The target is an SRPBCC family protein from Actinokineospora.

Target sequence: MTSHQYEAPVDLPAEQLFRYVADPANLPRFLTVVSEARATAPDRVQVTADVDGHHSEVEARFSTDEATRTIRWGSPGHDEYHGEFVVHEVAVDSSRVVVQLSTPHDDGNVERELAEAVAALTQGAAAQTDAERADQQDGWAG

Starting binder sequence: RERERRKERKKIFERYAQRLMDLIMELRKNGKISSRDAFSYFFLAQLLLAANDDDADDDNIEFLRALIEKLEKQ

In silico complex, binder last:
Amino acid sequence: MTSHQYEAPVDLPAEQLFRYVADPANLPRFLTVVSEARATAPDRVQVTADVDGHHSEVEARFSTDEATRTIRWGSPGHDEYHGEFVVHEVAVDSSRVVVQLSTPHDDGNVERELAEAVAALTQGAAAQTDAERADQQDGWAG
Amino acid sequence: RERERRKERKKIFERYAQRLMDLIMELRKNGKISSRDAFSYFFLAQLLLAANDDDADDDNIEFLRALIEKLEKQ
């Protein structure tokens, strides 16, 4: 079992980034095989995935800790297959993310792949927040 | 001997999940899939492993097989 960790700066406020990733409804936006996800309990999510006409509905642990801005997934009893995403505030408009994945692989490319995935995820978080703010301003202006 | 059948299904499921993770990393290393796709498949594999830790469901085994087959065609 090998643990991989990736750390990157993100030009978003920590609370904004955390709220985007912590909301299960956003999983389909950055997990392409996932068609739907919703919280079923404070520490559980139901995920629907579709591949070539095959469907899977999986209920799994997915927990968030707002005080530490931490998101965890996977089984507590299965140490090889779990992950953690932590958002650290650096400044009012900037964050640092730390992603940890446990995998049975010892491949030096995993961290580069995590870096590219985190970049795509943070672009989605920025786009969603801008859309929400625009809608709120329209309601006030009208 | 239902317990032994459950052990066999769990072994099959874990072997497919391991194959899936190997395949995702190979495809990403070779540029055959995007980083976003690789992360999403890897995340899903971890959720499936957690959900099937005690007893693998035949539907989830078939899902893993279908996903592996899809990725092998890349």
């Amino acid at each position: 079992m090998t643990s991989h960790q990736y750390e990157a700066p993100v030009d978003l406020p920590a609370e904004q980034l955390f709220r985007y990733v912590a909301d299960p409804a956003n999983l389909p936006r950055f997990l392409t095989v996932v068609s739907e996800a919703r919280a079923t309990a404070p520490d559980r999510v139901q995920v629907t995935a579709d591949v070539d006409g095959h469907h899977s509905e999986v209920e799994a642990r997915f927990s968030t800790d707002e005080a530490t801005r931490t998101i965890r997934w996977g089984s507590p009893g299965h140490d090889e297959y779990h992950g953690e995403f932590v958002v650290h505030e650096v400044a009012v408009d900037s964050s640092r993310v730390v992603v940890q994945l446990s995998t049975p692989h010892d491949d030096g490319n995993v961290e580069r792949e995590l870096a590219e995935a985190v970049a795509a995820l943070t672009q989605g978080a920025a786009a969603q927040t801008d859309a929400e703010r625009a809608d709120q301003q329209d309601g006030w202006a009208g | 001997r239902e317990r032994e059948r459950r052990k066999e299904r769990k072994k099959i499921f874990e072997r497919y999940a391991q194959r899936l993770m190997d395949l995702i990393m190979e495809l990403r290393k070779n540029g055959k899939i995007s980083s976003r796709d690789a992360f999403s498949y890897f995340f899903l594999a971890q959720l499936l492993l957690a959900a099937n830790d005690d007893d693998a469901d035949d539907d989830n085994i078939e899902f893993l097989r279908a996903l592996i087959e899809k990725l092998e065609k890349q």

Every structure and every effect on binding described here is a computer prediction, not a measurement.

## Mutant 1

Q: Is predicted binding preserved, improved or reduced following Q46I+A50Q, both in the binder's second helix?

A: Preserved. Ile46 still touches the target's Trp73 and Leu101 but cannot make glutamine's hydrogen bonds. Gln50 reaches further than alanine and hydrogen-bonds to the target's Arg61 backbone. Loss and gain may cancel. The starting design remains the parent, the best design so far, on which each mutant is built.

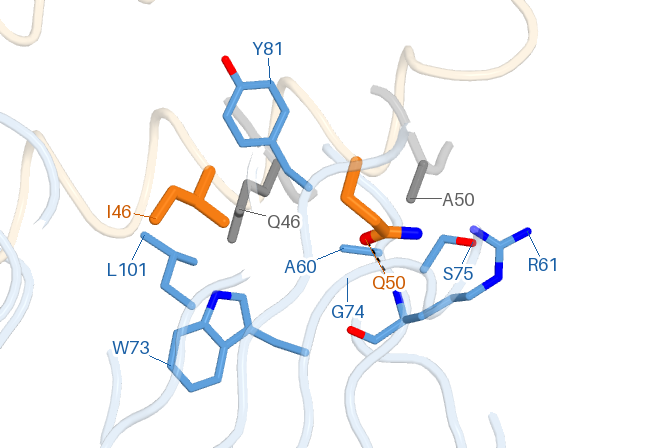
Q46I+A50Q near the target's Trp73, Leu101 and Arg61, with old side chains gray, new ones orange and target residues blue. Here and below, any dashes link polar atoms that lie close in one sampled model; the text goes by what most predictions agree on, which may be fewer bonds.

## Mutant 2

Q: Does predicted binding survive R28K, in the first helix, intact?

A: Yes, intact. Arg28 forms salt bridges with the target's Glu113 and Glu116, whereas lysine only rests against Glu113. Those bridges may matter little, or a new one from the binder's Lys70 to the target's Asp52 may compensate. The parent stays.

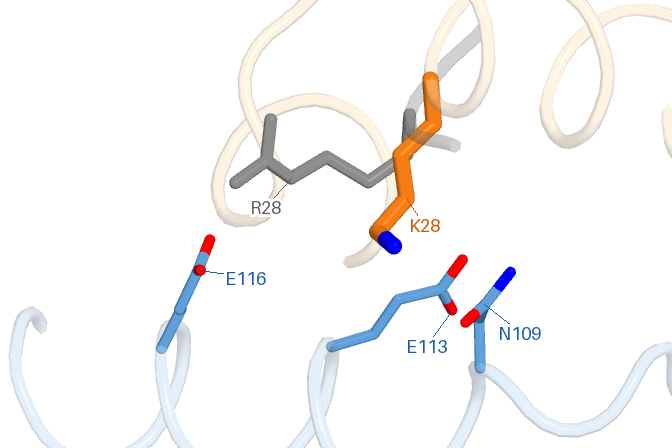
R28K beside the target's Asn109, Glu113 and Glu116.

## Mutant 3

Q: What would you expect if M25D+Q46Y were applied to the binder?

A: Expect stronger binding, probably. In the first helix, Asp25 trades methionine's packing on the target's His105 and Val110 for a hydrogen bond to Asn109. Tyr46 gives up glutamine's hydrogen bonds and lies against the target's Tyr81 and Thr103, plausibly a good home for an aromatic ring. The binder also shifts, so neither swap can take the credit alone. This mutant becomes the parent.

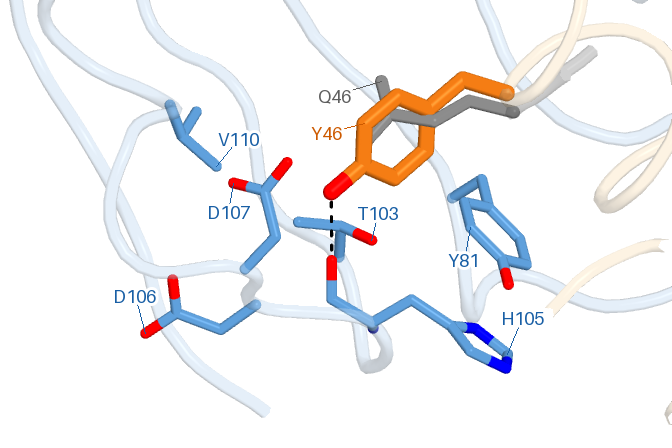
Q46Y near the target's Tyr81 and Thr103, with the old binder laid onto the new pose.

## Mutant 4

Q: Would S40L+L47W, in the second helix, be predicted to mature affinity?

A: No, predicted affinity erodes badly, and the binder no longer has a reliable placement. In the parent, Ser40 hydrogen-bonds to the target's Phe30 backbone and touches Leu31, while Leu47 meets the target's Val47 and Val58. Both replacements are bulkier, and either may overcrowd its site. Neither is kept.

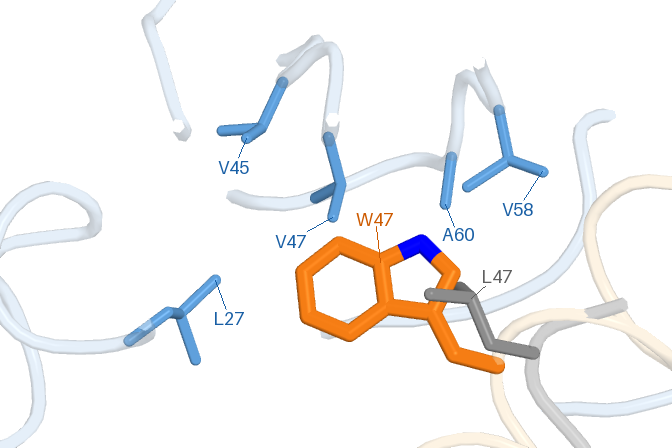
L47W with the target's Val47, Val58 and Ala60.

## Mutant 5

Q: Does D54T, in the loop after the second helix, preserve, improve or reduce predicted binding?

A: It preserves it. The binder's Asp54 touches and hydrogen-bonds to the target's His78, and threonine retains only the touch. That bond seems dispensable. The parent is unchanged.

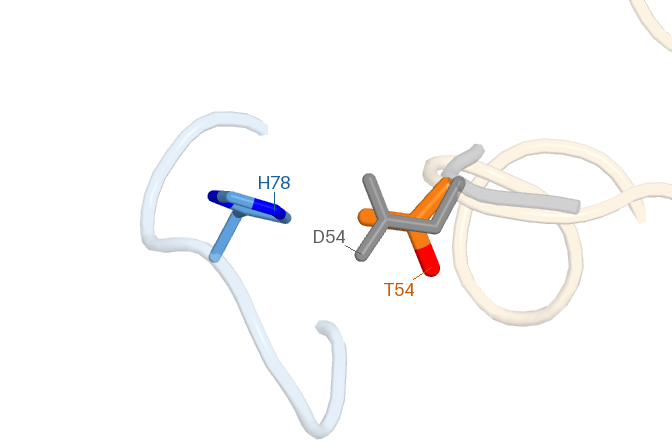
D54T next to the target's His78.

## Mutant 6

Q: Does modelled binding come through S35E+D54N intact?

A: Yes, it holds. Early in the second helix, Glu35 only grazes the target's Glu116, as serine does. Asn54 loses the hydrogen bond to the target's His78 and most of the contact, again suggesting that this loop position contributes little. The parent stays.

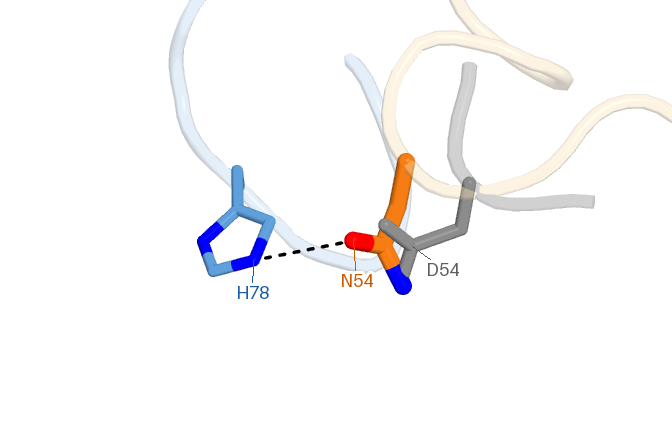
D54N next to the target's His78.

## Mutant 7

Q: What would you expect from M21N+K73H, in the first and third helices?

A: Expect roughly unchanged binding. The binder's Met21 merely brushes the target's Asp107, and Asn21 has no lasting partner. Neither lysine nor histidine at binder position 73 holds a contact, so there is apparently little to lose. The swaps are not carried forward.

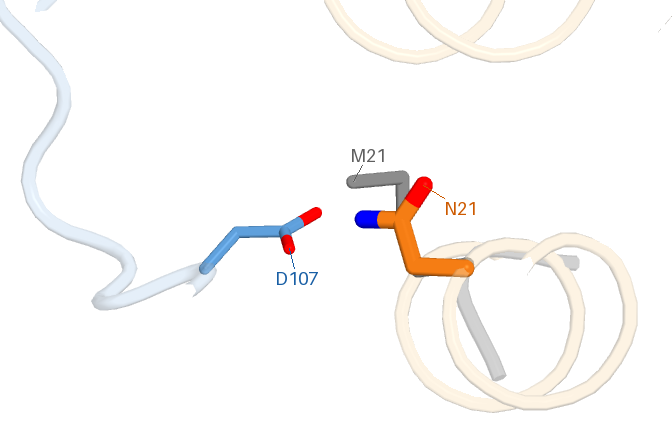
M21N near the target's Asp107.

## Mutant 8

Q: Would F39K+N60D count as an affinity-maturing change in the predictions?

A: No, predicted affinity stays flat. Phe39, in the second helix, lies against the target's Phe30, Leu31, Glu116, Ala117 and Ala120, while lysine touches only Glu113. In the third helix, Asp60 keeps asparagine's hydrogen bond to the target's Ser56. The binder shifts and its Phe43 gains the target's Trp73 and Tyr81, perhaps offsetting the lost packing. The parent stays.

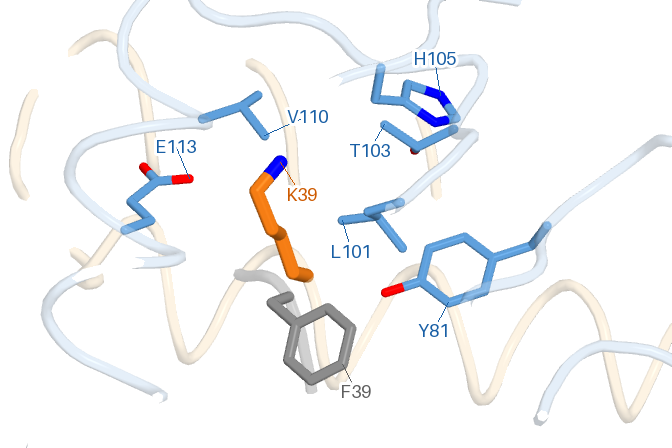
F39K near the target's Glu113, with the old binder laid onto the new pose.

## Mutant 9

Q: Is predicted binding preserved, improved or reduced following A38D+Y46E, in the second helix?

A: Reduced. Ala38 hardly meets the target's Glu113, but aspartate puts a negative charge close to it. Glu46 still touches the target's Tyr81 and hydrogen-bonds to Thr103, yet replaces a ring with another acid. Repulsion, loss of the ring or both could be responsible. The parent is retained.

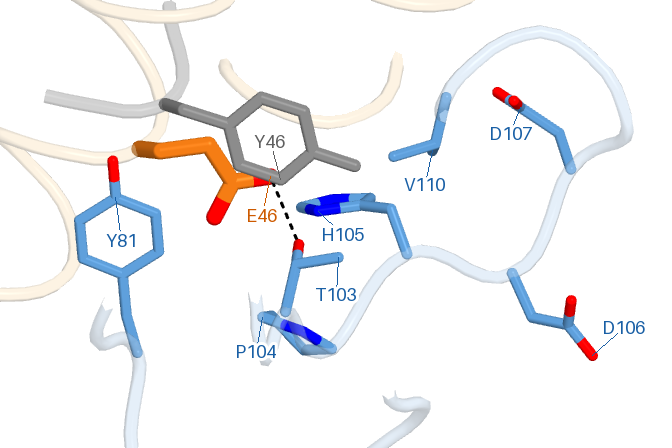
Y46E with the target's Tyr81, Thr103 and Asp107.

## Mutant 10

Q: Does predicted binding survive F39I+S40F intact?

A: No, it is predicted to weaken sharply, with no dependable arrangement of the complex. Isoleucine replaces the ring lying on the target's Phe30, Leu31 and nearby helix, and phenylalanine replaces the serine bonded to the Phe30 backbone. As in mutant 4, binder position 40 grows, so crowding there is a reasonable suspicion, though that swap is never made alone. The parent stays.

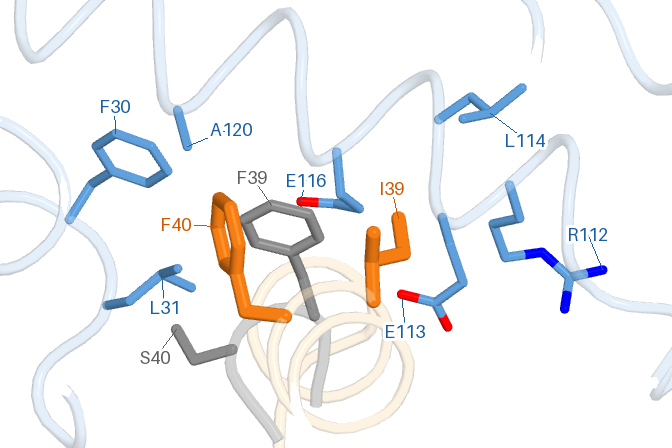
F39I+S40F near the target's Phe30, Leu31 and Glu116, with the mutant laid onto the parent's pose.

## Mutant 11

Q: What would you expect if F42R were applied to the binder's second helix?

A: Expect much stronger binding. Phe42 rests against the target's Glu113, an oily ring beside a charge. Arginine keeps that contact, adds a salt bridge to it and hydrogen-bonds to the target's His105. The binder shifts, letting its Arg28 pair with the target's Asp107 and its Asp25 bond to His105. This lone swap earns the credit, probably because a long, positive side chain suits the acidic patch. It becomes the parent.

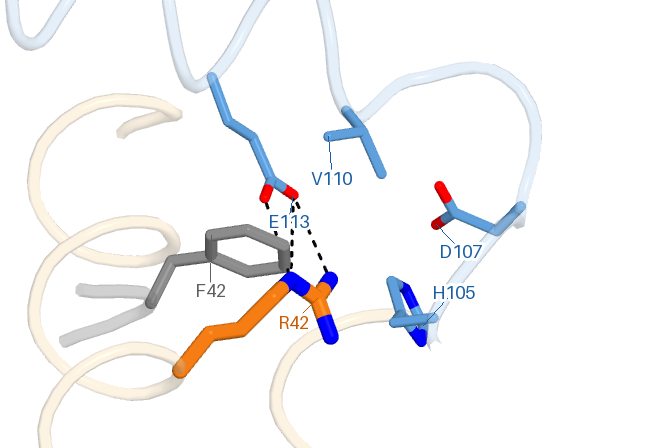
F42R with the target's His105, Asp107 and Glu113.

## Mutant 12

Q: Would R28V be expected to mature affinity?

A: No, computed affinity stays flat. Valine forfeits Arg28's salt bridges to the target's Asp107 and Glu113 and only skims Asn109 and Glu113. The binder's Arg42 moves from the target's His105 toward Asp107 and the Gly108 backbone. As in mutant 2, the bridges from position 28 look expendable. The parent stays.

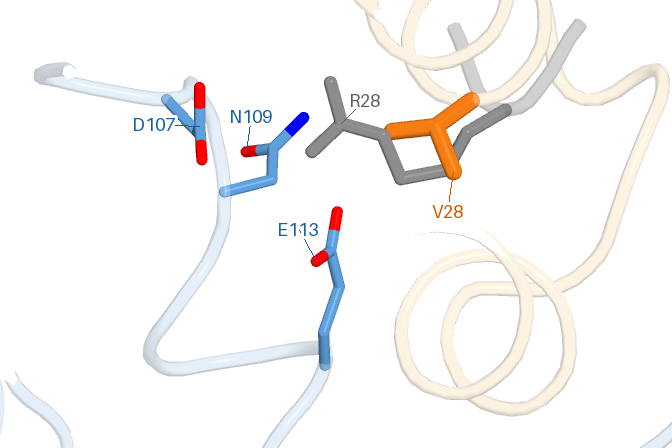
R28V near the target's Asp107, Asn109 and Glu113.

## Mutant 13

Q: Does R28T+F39M preserve, improve or reduce modelled binding?

A: It reduces it. Thr28 loses the salt bridges and touches just the target's Asn109. Met39 keeps the target's Glu113 but lets go of Leu31, Leu114 and Ala117. Since valine is tolerated at 28, the lost hydrophobic packing is the likelier cause. Still, mutant 8 tolerates Lys39 in a different pose, so the ring's value may depend on context. Neither swap is kept.

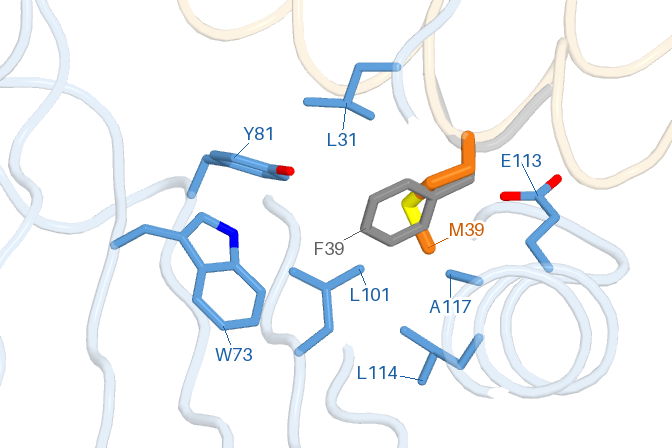
F39M with the target's Leu31, Glu113, Leu114 and Ala117.

## Mutant 14

Q: Does computed binding survive S35N+Y41S, in the second helix, intact?

A: No, the prediction is far weaker binding. Asn35 loses serine's contact with the target's Glu113 but still meets Arg112 and hydrogen-bonds to Glu116. Tyr41 covers the target's Val33, which serine scarcely reaches. The binder's Leu47 also comes away from the target's Val47 and Val58. Lost hydrophobic cover may explain the drop, though the swaps cannot be separated. The parent stays.

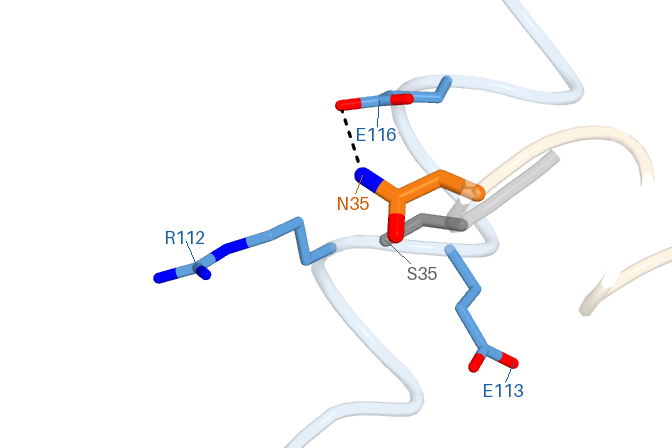
S35N beside the target's Arg112, Glu113 and Glu116.

## Mutant 15

Q: What would you expect from L44F+L67F, in the second and third helices?

A: Stronger binding is predicted. Phe44 keeps leucine's contacts with the target's Val33 and Ala49 and extends to Val47, Ser56 and Val58. Phe67 keeps the target's Val51 and adds Val33. Together the rings seem to cover this largely hydrophobic surface more fully. Both pass into the new parent.

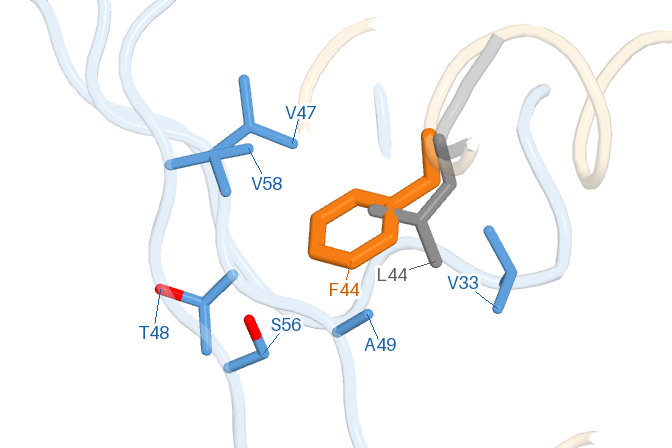
L44F with the target's Val33, Val47, Ala49, Ser56 and Val58.

## Mutant 16

Q: Would R28K+F63L be considered affinity-maturing in the predictions?

A: No, predicted affinity falls steeply. Lys28 actually gains salt bridges to the target's Asp107 and Glu113. In the third helix, Leu63 retains the target's Val51, His54, His55 and Ser56 but loses phenylalanine's reach to Ala49, and the binder's Phe44 loses the target's Val47. Given the tolerance at 28, suspicion falls on F63L, although these modest contact changes do not fully explain so large a drop. The parent stays.

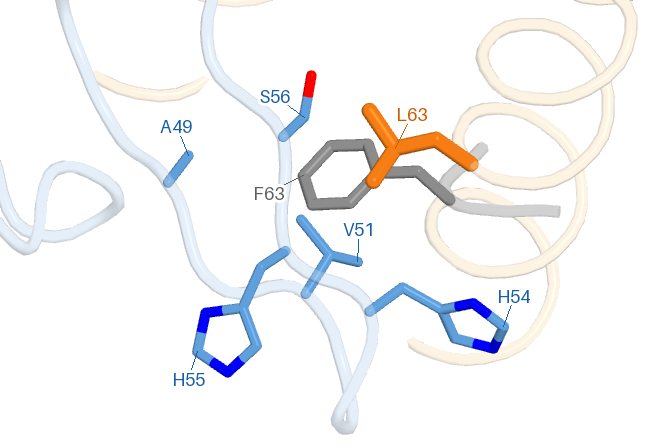
F63L with the target's Ala49, Val51, His54 and Ser56.

## Mutant 17

Q: Is predicted binding preserved, improved or reduced following R28I+R36Q?

A: Preserved. Ile28 makes only glancing contact with the target's Asp107 and Glu113, where arginine lies on Asn109 and Glu113. In the second helix, Gln36 hydrogen-bonds to the target's Phe30 backbone in place of Arg29's, and keeps the backbone bond to Glu116 and contact with Ala120. Neither arginine appears essential. The parent stays.

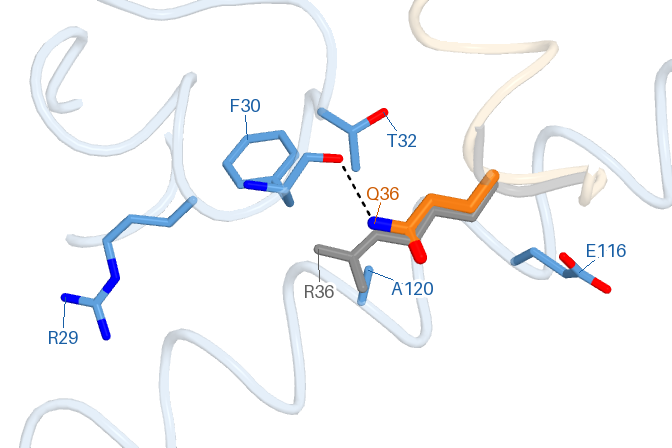
R36Q with the target's Arg29, Phe30, Glu116 and Ala120.

## What this target wants

The best design is mutant 15, which carries M25D+F42R+L44F+Q46Y+L67F and is predicted to bind far better than the starting design.

Final binder sequence: RERERRKERKKIFERYAQRLMDLIDELRKNGKISSRDAFSYRFFAYLLLAANDDDADDDNIEFLRAFIEKLEKQ

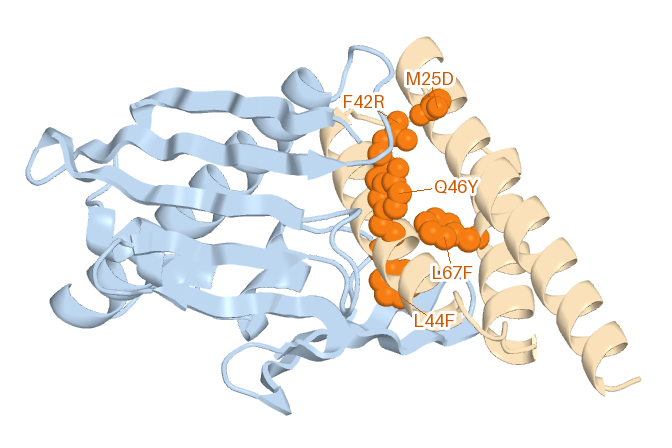
The final complex, target pale blue and binder pale orange, with side chains that differ from the start as orange spheres.

The predictions favor a long, positive side chain at binder position 42, where arginine pairs with the target's Asp107 and Glu113 in the final design. This is the only gain traced to a single swap.

They also favor aromatic rings over the target's hydrophobic surfaces. The binder's Tyr41, Phe44, Phe63 and Phe67 cover the region around the target's Val33, Ala49, Val51 and Val58. Phe39 meets the target's Leu31, Leu114 and Ala117, and Tyr46, which arrives together with Asp25, meets Tyr81. The evidence for these rings comes from paired swaps, so each one's share is uncertain.

The predictions argue, with the same caution, against bulk at binder position 40, where serine bonds to the target's backbone, and against tryptophan at 47, acids at 38 and 46, or smaller side chains at 41 and 63. Binder positions 21, 28, 36, 54 and 73 look tolerant, and salt bridges from 28 bring no clear predicted benefit.